# Nanobody substitutions at an ACT domain protein surface

The amino acid-binding ACT domain protein from *Leptonema illini* presents a chemically mixed site, where β-strands and a neighboring helix interleave hydrophobic side chains with charged ones. A binder must cover the nonpolar patches without leaving buried charges or backbone groups unpaired.

Target sequence: MKSFSCTVAGDRELILEIRTPSIKEGTLYRLSAAIYSLDLDIYSGDIDTLEEDGELYSYDRFVLRTMVDGSARKLSEIGLKLGMLMEALLSDDSDPEELIRAGEKEIPRPESFFEAGVEVLFDQNTEKGETTMYLEAPDRPGLLFTVARLLFRHDVNIVSATLRSTYGGHARDLFHLQSKGKPLSAEKIEALSSFLSQFTASEN

Starting nanobody (VHH): EVQLVESGGGLVQAGGSLRLFCAASGFTISDYYVAWLRQAPGKRREWVALIRTDGSTRYADSVKDRFTISRDNAKNTVSLQMNSLKPEDTAIYFCARITKKLLDLWGQGTQVTVSS

Here is the predicted structure of the unmutated complex.
Amino acid sequence: MKSFSCTVAGDRELILEIRTPSIKEGTLYRLSAAIYSLDLDIYSGDIDTLEEDGELYSYDRFVLRTMVDGSARKLSEIGLKLGMLMEALLSDDSDPEELIRAGEKEIPRPESFFEAGVEVLFDQNTEKGETTMYLEAPDRPGLLFTVARLLFRHDVNIVSATLRSTYGGHARDLFHLQSKGKPLSAEKIEALSSFLSQFTASEN
Amino acid sequence: EVQLVESGGGLVQAGGSLRLFCAASGFTISDYYVAWLRQAPGKRREWVALIRTDGSTRYADSVKDRFTISRDNAKNTVSLQMNSLKPEDTAIYFCARITKKLLDLWGQGTQVTVSS
């Protein structure tokens, strides 16, 4: 059973809480598309996989900031639209990129985020059966979508994540990753690293 | 036989200081990025500090301005100076070498316990 809550939390802030009762590949890729399509910036996020009554579910909490000046009514309308888009994207009917194009927005280009300096590190954590990815990049709308799309296209599932903005305008994000229920292979880590490195000229 | 060995852990009261050391053998530590990570009981391992080949450094927000990573090329070591320690800094601390974005060589870890 899905549940969704979007609450106006301040002048330009929304708190989004989502519970999805089954784990579906590409959930964060789809959620981030909805967030991006409404020009919302992610100030912070916590993505978790939890268990209740022997069943796994995803529980996600985001603090979002709107770029649009507006009243509490306008923020509430954005929250309702976000809920409608997320419901559509979490069915199997919708293509995340088509949603972005329908909203007359361009698909984010990886170059726009990563050419200014991406820091990524991978930690193979056999204790949890996961690969941890530490990411620092410029904190701009569409960053999570771009990262989630990359991971989805490489057959990588995000088990949990912690998303944080720094005072310097950078995102410092932590992702716990699996592919087919296992840590990422060395080959897959190298492929992801090579893709991200092609945008940074001074990589050692 | 390539290895990293941590030392300098122990028990310290809150507000105190410790200095951890990471000694490399079988390779030249200054040729690699080196990181310190830590793992508290029941928690996932987390990144703490990084030193690059050019000597530049990076820190997790939770330890910035309290911890200092440095390298001694003559001794082939990397160290972590930890000041203003808090109970939440209690963890096993690991040093690790970085090759192509992967933490690919680990020490066995050294325990740091901060009591209130």

All structures and outcomes were predicted computationally and have not been tested experimentally. Numbering is sequential along each chain, without an antibody scheme; every residue named above position 116 belongs to the target, and the rest to the binder. Each round modified the reference, meaning the best design so far, initially the starting nanobody.

## Round 1

The predicted effect of Tyr33Gln/Leu102Ser was unfavorable for binding. In CDR1, Gln33 lost the tyrosine's hydrogen bond and packing with target Asn204. In CDR3, Leu102 had rested against target Phe122, which the small, polar serine only grazed. Either change could have been responsible, and neither was kept.

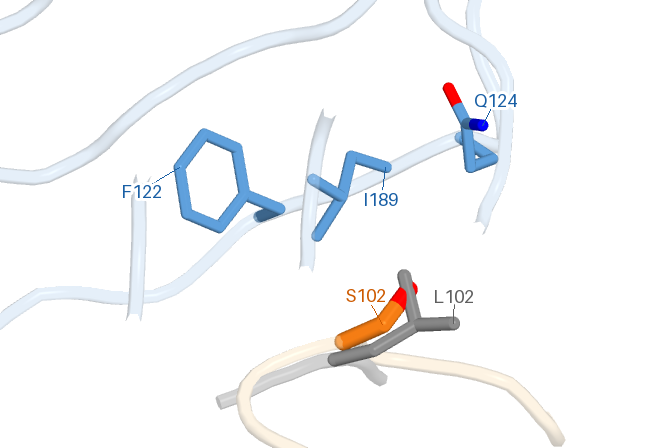
Leu102Ser near Phe122, Gln124 and Ile189, with the old side chain gray, the new one orange and target residues blue. The close-ups each come from a single predicted structure, whose polar contacts are dashed; the description keeps to bonds found in a majority of the models.

## Round 2

For Arg52Lys, the computed binding outlook was about neutral. Lysine preserved this CDR2 position's salt bridge to target Glu119, suggesting that either cation could serve. The reference was unchanged.

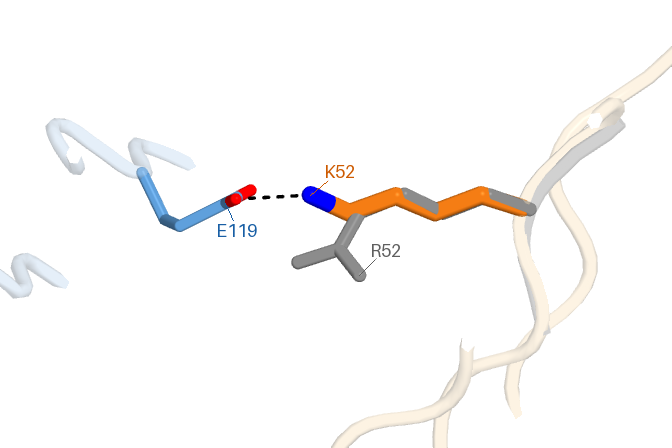
Arg52Lys beside target Glu119.

## Round 3

Lys101Leu/Leu102Val produced essentially no change in predicted binding. Leu101 kept the CDR3 backbone hydrogen bond with target Phe122 and contact with Ser193, but lost the Glu203 salt bridge and packing against Val120 and Phe122. Val102 scarcely reached Phe122. New contacts elsewhere, including an Arg58 salt bridge to Glu119, may have compensated. The pair was not adopted.

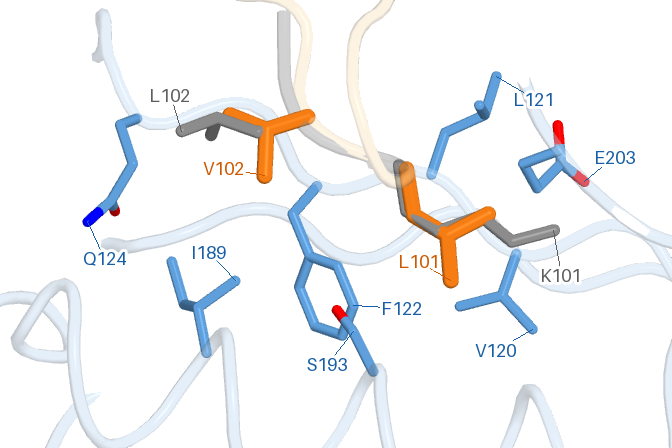
Lys101Leu/Leu102Val with target Val120, Phe122, Ile189, Ser193 and Glu203.

## Round 4

With the reference as baseline, Tyr33Asp greatly raised predicted affinity and was carried forward. Asp33 gave up the tyrosine's hold on target Asn204 and made no persistent contact. The pose shifted: framework Arg44 left Glu130 and His176 for Thr162 and Leu174, and binder Glu46 paired with Arg172. The benefit was probably indirect, although these contacts did not explain why aspartate favored the shift.

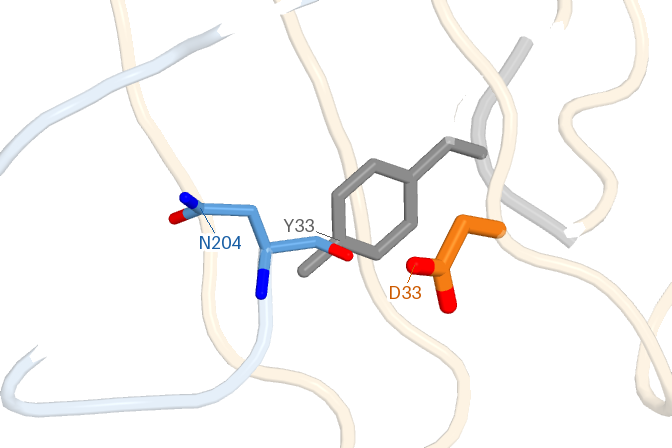
Tyr33Asp and target Asn204.

## Round 5

The modelled effect of Arg58Tyr/Lys100Gln was strongly unfavorable for binding. In CDR2, Tyr58 still lay against target Glu119 but lacked arginine's salt bridge and its hydrogen bond to the Gly117 backbone. In CDR3, Gln100 lost the salt bridge to Glu190 on the helix. Removing two cations from acidic partners plausibly accounted for the decline, and both were restored.

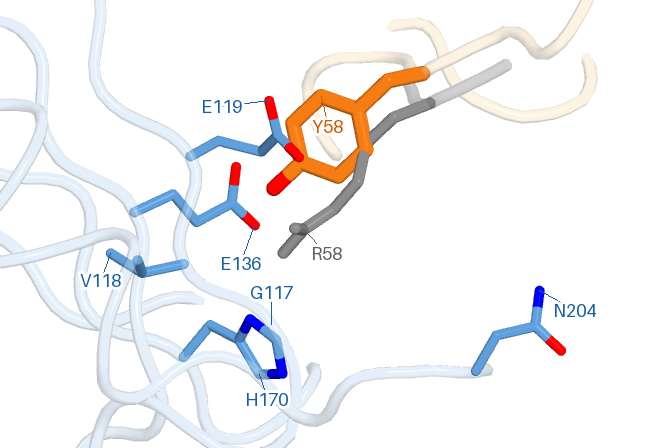
Arg58Tyr with target Gly117, Glu119 and Glu136.

## Round 6

For Leu103Gly, the predicted binding outlook was strongly negative. Leucine had nestled among target Leu121, Phe122, Asp123 and Tyr134, whereas glycine kept only the backbone hydrogen bond with Phe122. Backbone pairing alone appeared insufficient without a side chain covering this strand surface, and Leu103 stayed.

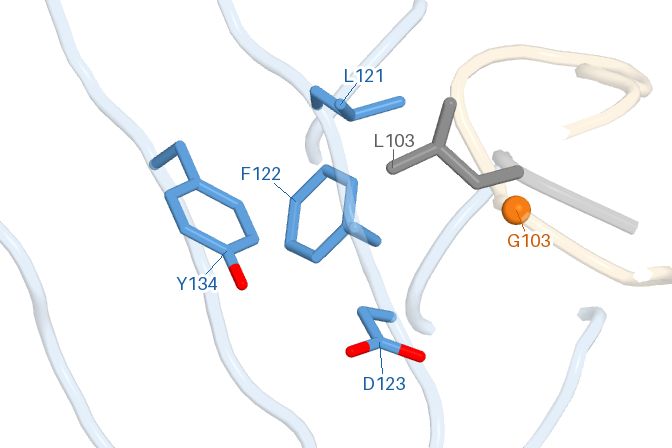
Leu103Gly with target Leu121, Phe122, Asp123 and Tyr134.

## Round 7

Ala35Tyr gave a large decrease in predicted binding and was discarded. The CDR1 alanine had made no lasting target contact, and the variant could not be placed reliably. The ring may have been too bulky, but no contacts were available to confirm this.

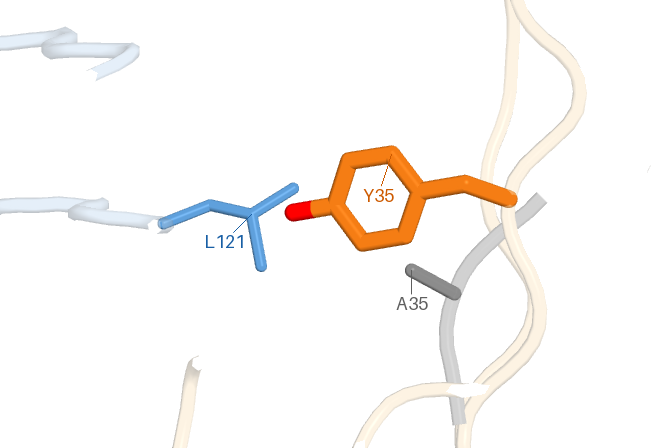
Ala35Tyr near target Leu121.

## Round 8

Against the reference, Arg58Asn/Leu103Met lowered computed affinity. Asn58 hydrogen-bonded to target Glu119 but lost the salt bridge and the bond to Gly117. Met103 retained most of leucine's contacts, apart from packing against Phe122. These partial replacements may explain why the decline was moderate, and neither was retained.

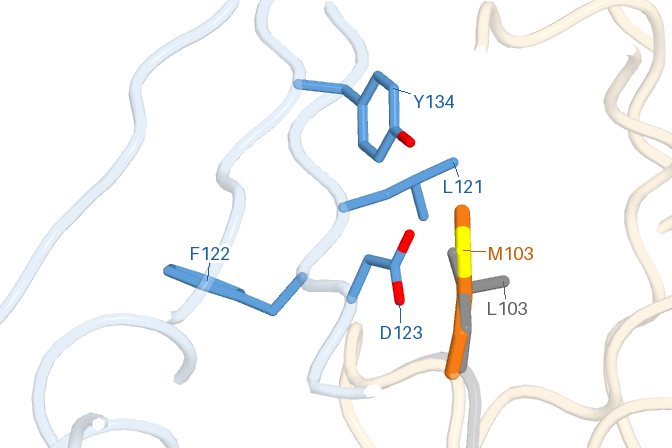
Leu103Met with target Leu121, Phe122, Asp123 and Tyr134.

## Round 9

The predicted effect of Ala35Leu/Arg58Lys was highly unfavorable for binding, and the pair was dropped. Leu35 only brushed target Leu121. Lys58 paired with Glu136, abandoning Glu119 and Gly117, while Arg44 returned to Glu130. Charge alone did not reproduce arginine's contacts, although added bulk at position 35 could also have caused the decline.

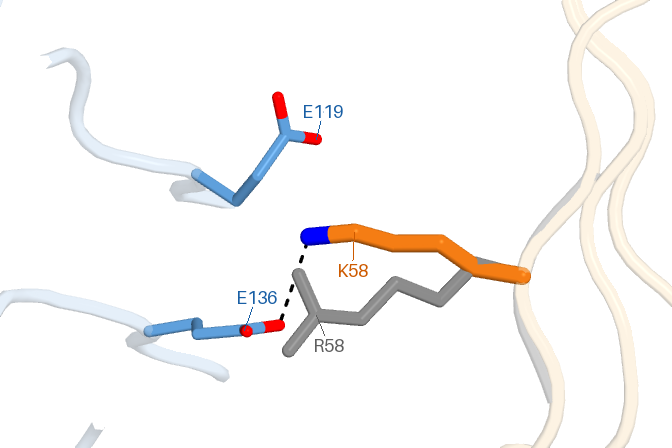
Arg58Lys with target Glu119 and Glu136, the old binder overlaid on the new pose.

## Round 10

For Leu50Met/Lys100Tyr, the modelled binding outlook was sharply negative. In CDR2, position 50 traded a marginal contact with target Glu119 for one with Leu121. Tyr100 lost the Glu190 salt bridge and the backbone hydrogen bond to Ser193, and the pose moved. As in round 5, a lost anchor on the helix was a plausible cause. The reference stood.

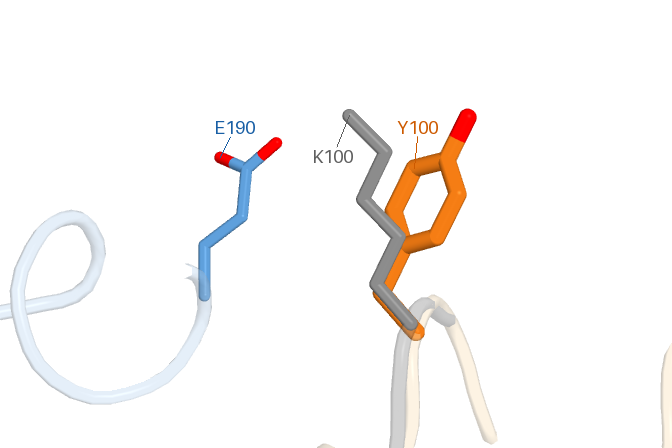
Lys100Tyr near target Glu190.

## Round 11

Arg52Ser caused a large decrease in computed binding and was not kept. Short, uncharged serine lost the salt bridge to target Glu119, and several framework hydrogen bonds to the target also disappeared. Together with round 2, this pointed to a need for a long, positive side chain here.

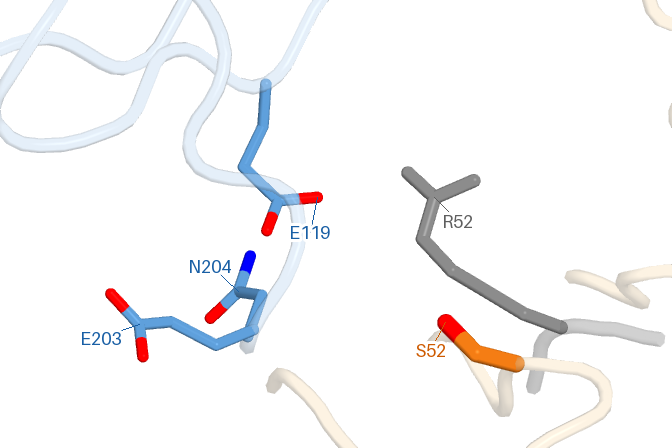
Arg52Ser with target Glu119, Glu203 and Asn204.

## Round 12

Relative to the reference, Arg52Lys/Lys101Leu raised predicted affinity, and both substitutions were carried forward. Lys52 maintained the salt bridge to target Glu119. Lys101 had no salt bridge in this pose; leucine preserved its contacts with Val120, Phe122 and Ser193 and added Leu196. A nonpolar side chain plausibly suited this pocket between strand and helix, but neither substitution was tested alone in this background.

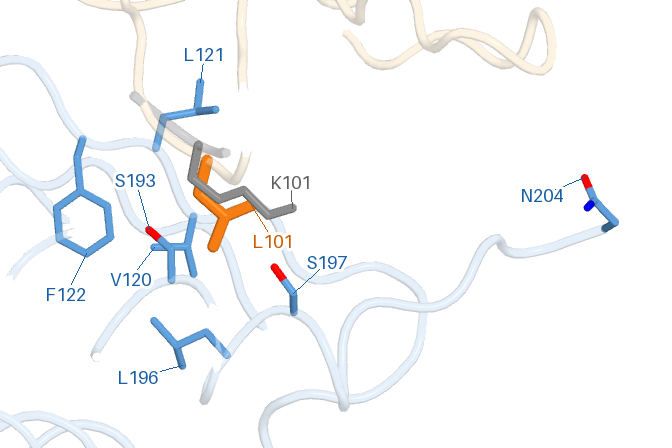
Lys101Leu with target Val120, Phe122, Ser193 and Leu196.

## Round 13

The computed effect of Leu101Ile was strongly unfavorable for binding. Isoleucine kept the backbone hydrogen bond but lost target Val120 and Leu196. Because the two residues are isomers, shape was the likely cause, with branching nearer the backbone limiting reach into the pocket. Leucine remained.

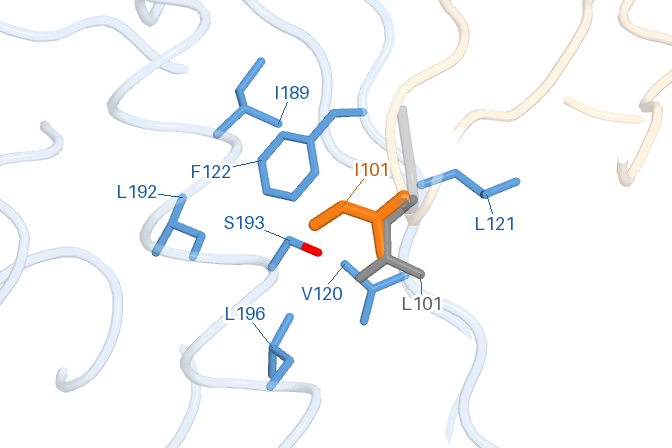
Leu101Ile with target Val120, Phe122, Ser193 and Leu196.

## Round 14

For Asp54Gln/Leu102Phe, the predicted binding outlook was very poor, and the pair was rejected. In the reference, CDR2 Asp54 hydrogen-bonded to target Ser202, and Leu102 lay against Phe122 and Ile189. The variant yielded no dependable complex, so a lost hydrogen bond could not be distinguished from aromatic crowding.

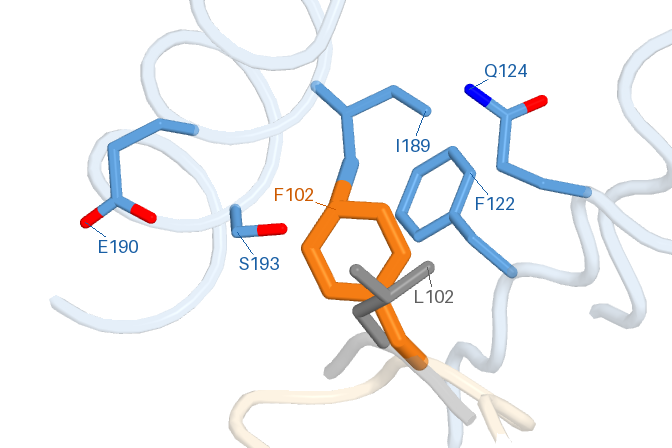
Leu102Phe near target Phe122, Gln124 and Ile189.

## Round 15

Leu102Val/Leu103Val brought a large decrease in modelled binding. Val102 still met target Phe122 and Ile189, whereas Val103 lost its packing against Phe122 and Tyr134. This suggested that valine was too short at position 103, though its effect was not isolated. Both leucines stayed.

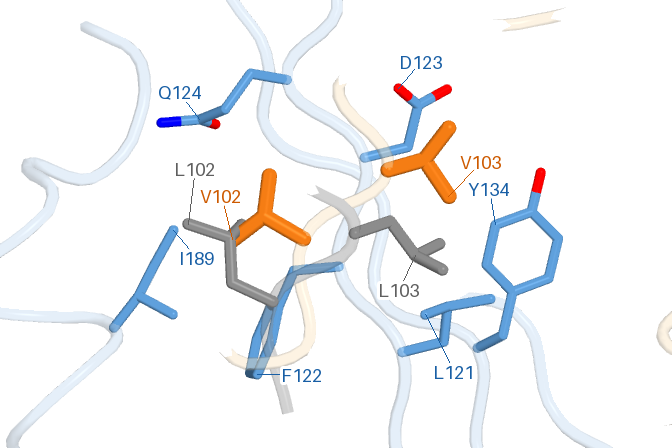
Leu102Val/Leu103Val with target Leu121, Phe122, Tyr134 and Ile189.

## Round 16

With the reference as baseline, Arg58Ser/Leu101Phe greatly lowered predicted affinity and was set aside. Ser58 lost arginine's interactions with target Gly117 and Glu119. Phe101 touched the same residues as leucine, but framework Trp47 disengaged from Glu119 and Leu121. The missing arginine, the larger ring or both could have unsettled the interface.

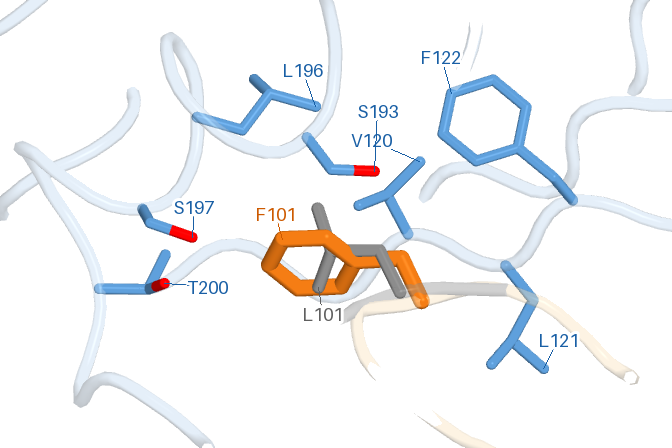
Leu101Phe with target Val120, Phe122, Ser193 and Leu196.

## Round 17

The predicted effect of Lys100Thr/Leu102Trp was severely unfavorable for binding, and neither was adopted. No trustworthy binding geometry emerged. Threonine removed the charge that had paired with target Glu190, and tryptophan may have been too large for leucine's place beside Phe122 and Ile189.

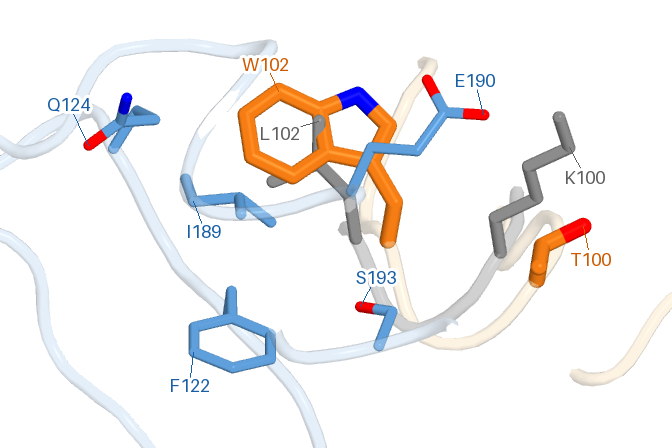
Lys100Thr/Leu102Trp near target Phe122, Ile189, Glu190 and Ser193.

## Round 18

For Leu50Tyr/Leu101Phe, the computed binding outlook was strongly negative, and the reference was retained. Tyr50 added a hydrogen bond to target Glu119 and contact with Leu121, while Phe101 additionally reached Ser197. However, Trp47 lost packing against Glu119 and Arg172, and Arg44 moved from Leu174 toward Glu130. The added bulk may have gained local contacts at the expense of the framework's fit.

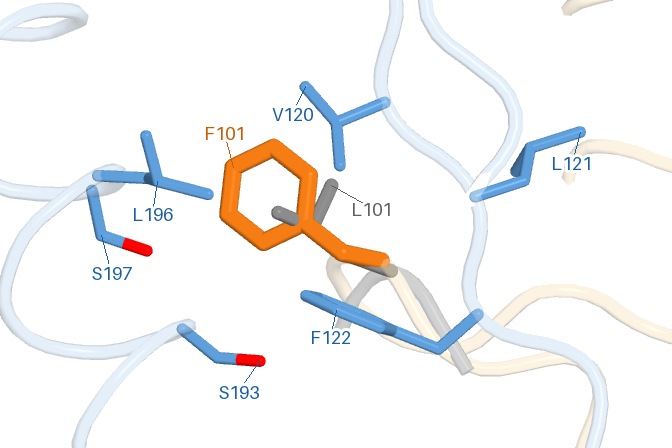
Leu101Phe with target Val120, Phe122, Leu196 and Ser197.

## Final design and site preferences

The best design, from round 12, carried Tyr33Asp/Arg52Lys/Lys101Leu. It had a confidently modelled interface and was predicted to bind far better than the starting nanobody.

Final sequence: EVQLVESGGGLVQAGGSLRLFCAASGFTISDYDVAWLRQAPGKRREWVALIKTDGSTRYADSVKDRFTISRDNAKNTVSLQMNSLKPEDTAIYFCARITKLLLDLWGQGTQVTVSS

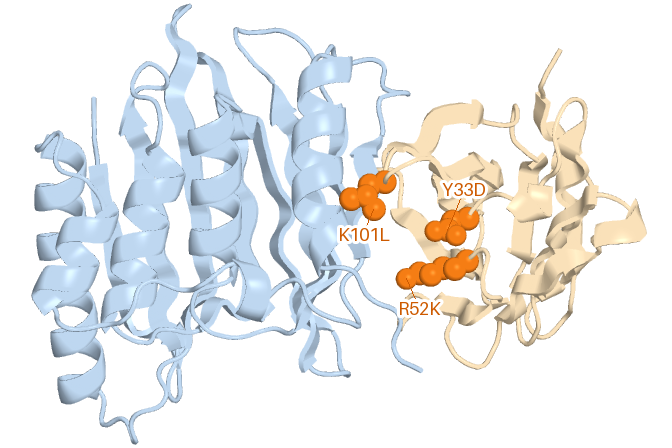
The final complex, with the target pale blue, the binder pale orange and side chains differing from the start as orange spheres.

The predictions favored a CDR3 that paired its backbone with target Phe122 and placed leucines around it: Leu101 toward Val120 and Leu196, Leu102 against Ile189, and Leu103 over Leu121 and Tyr134. Single substitutions supported the choices at 101 and 103, while position 102 was only varied in pairs.

Around this core, the models favored cations facing acidic target residues: lysine or arginine at 52 and arginine at 58 for Glu119, and lysine at 100 for Glu190, the latter two inferred from paired changes. Aspartate was preferred to tyrosine at 33 despite making no steady contact. The favored pose also laid framework Trp47 across the strands and held Arg44 by Thr162 and Leu174.

The predictions argued against removing those positive charges, shortening residue 103, placing isoleucine at 101 or enlarging Ala35. More tentatively, they disfavored aromatic rings at 50, 101 and 102, even where a ring added contacts.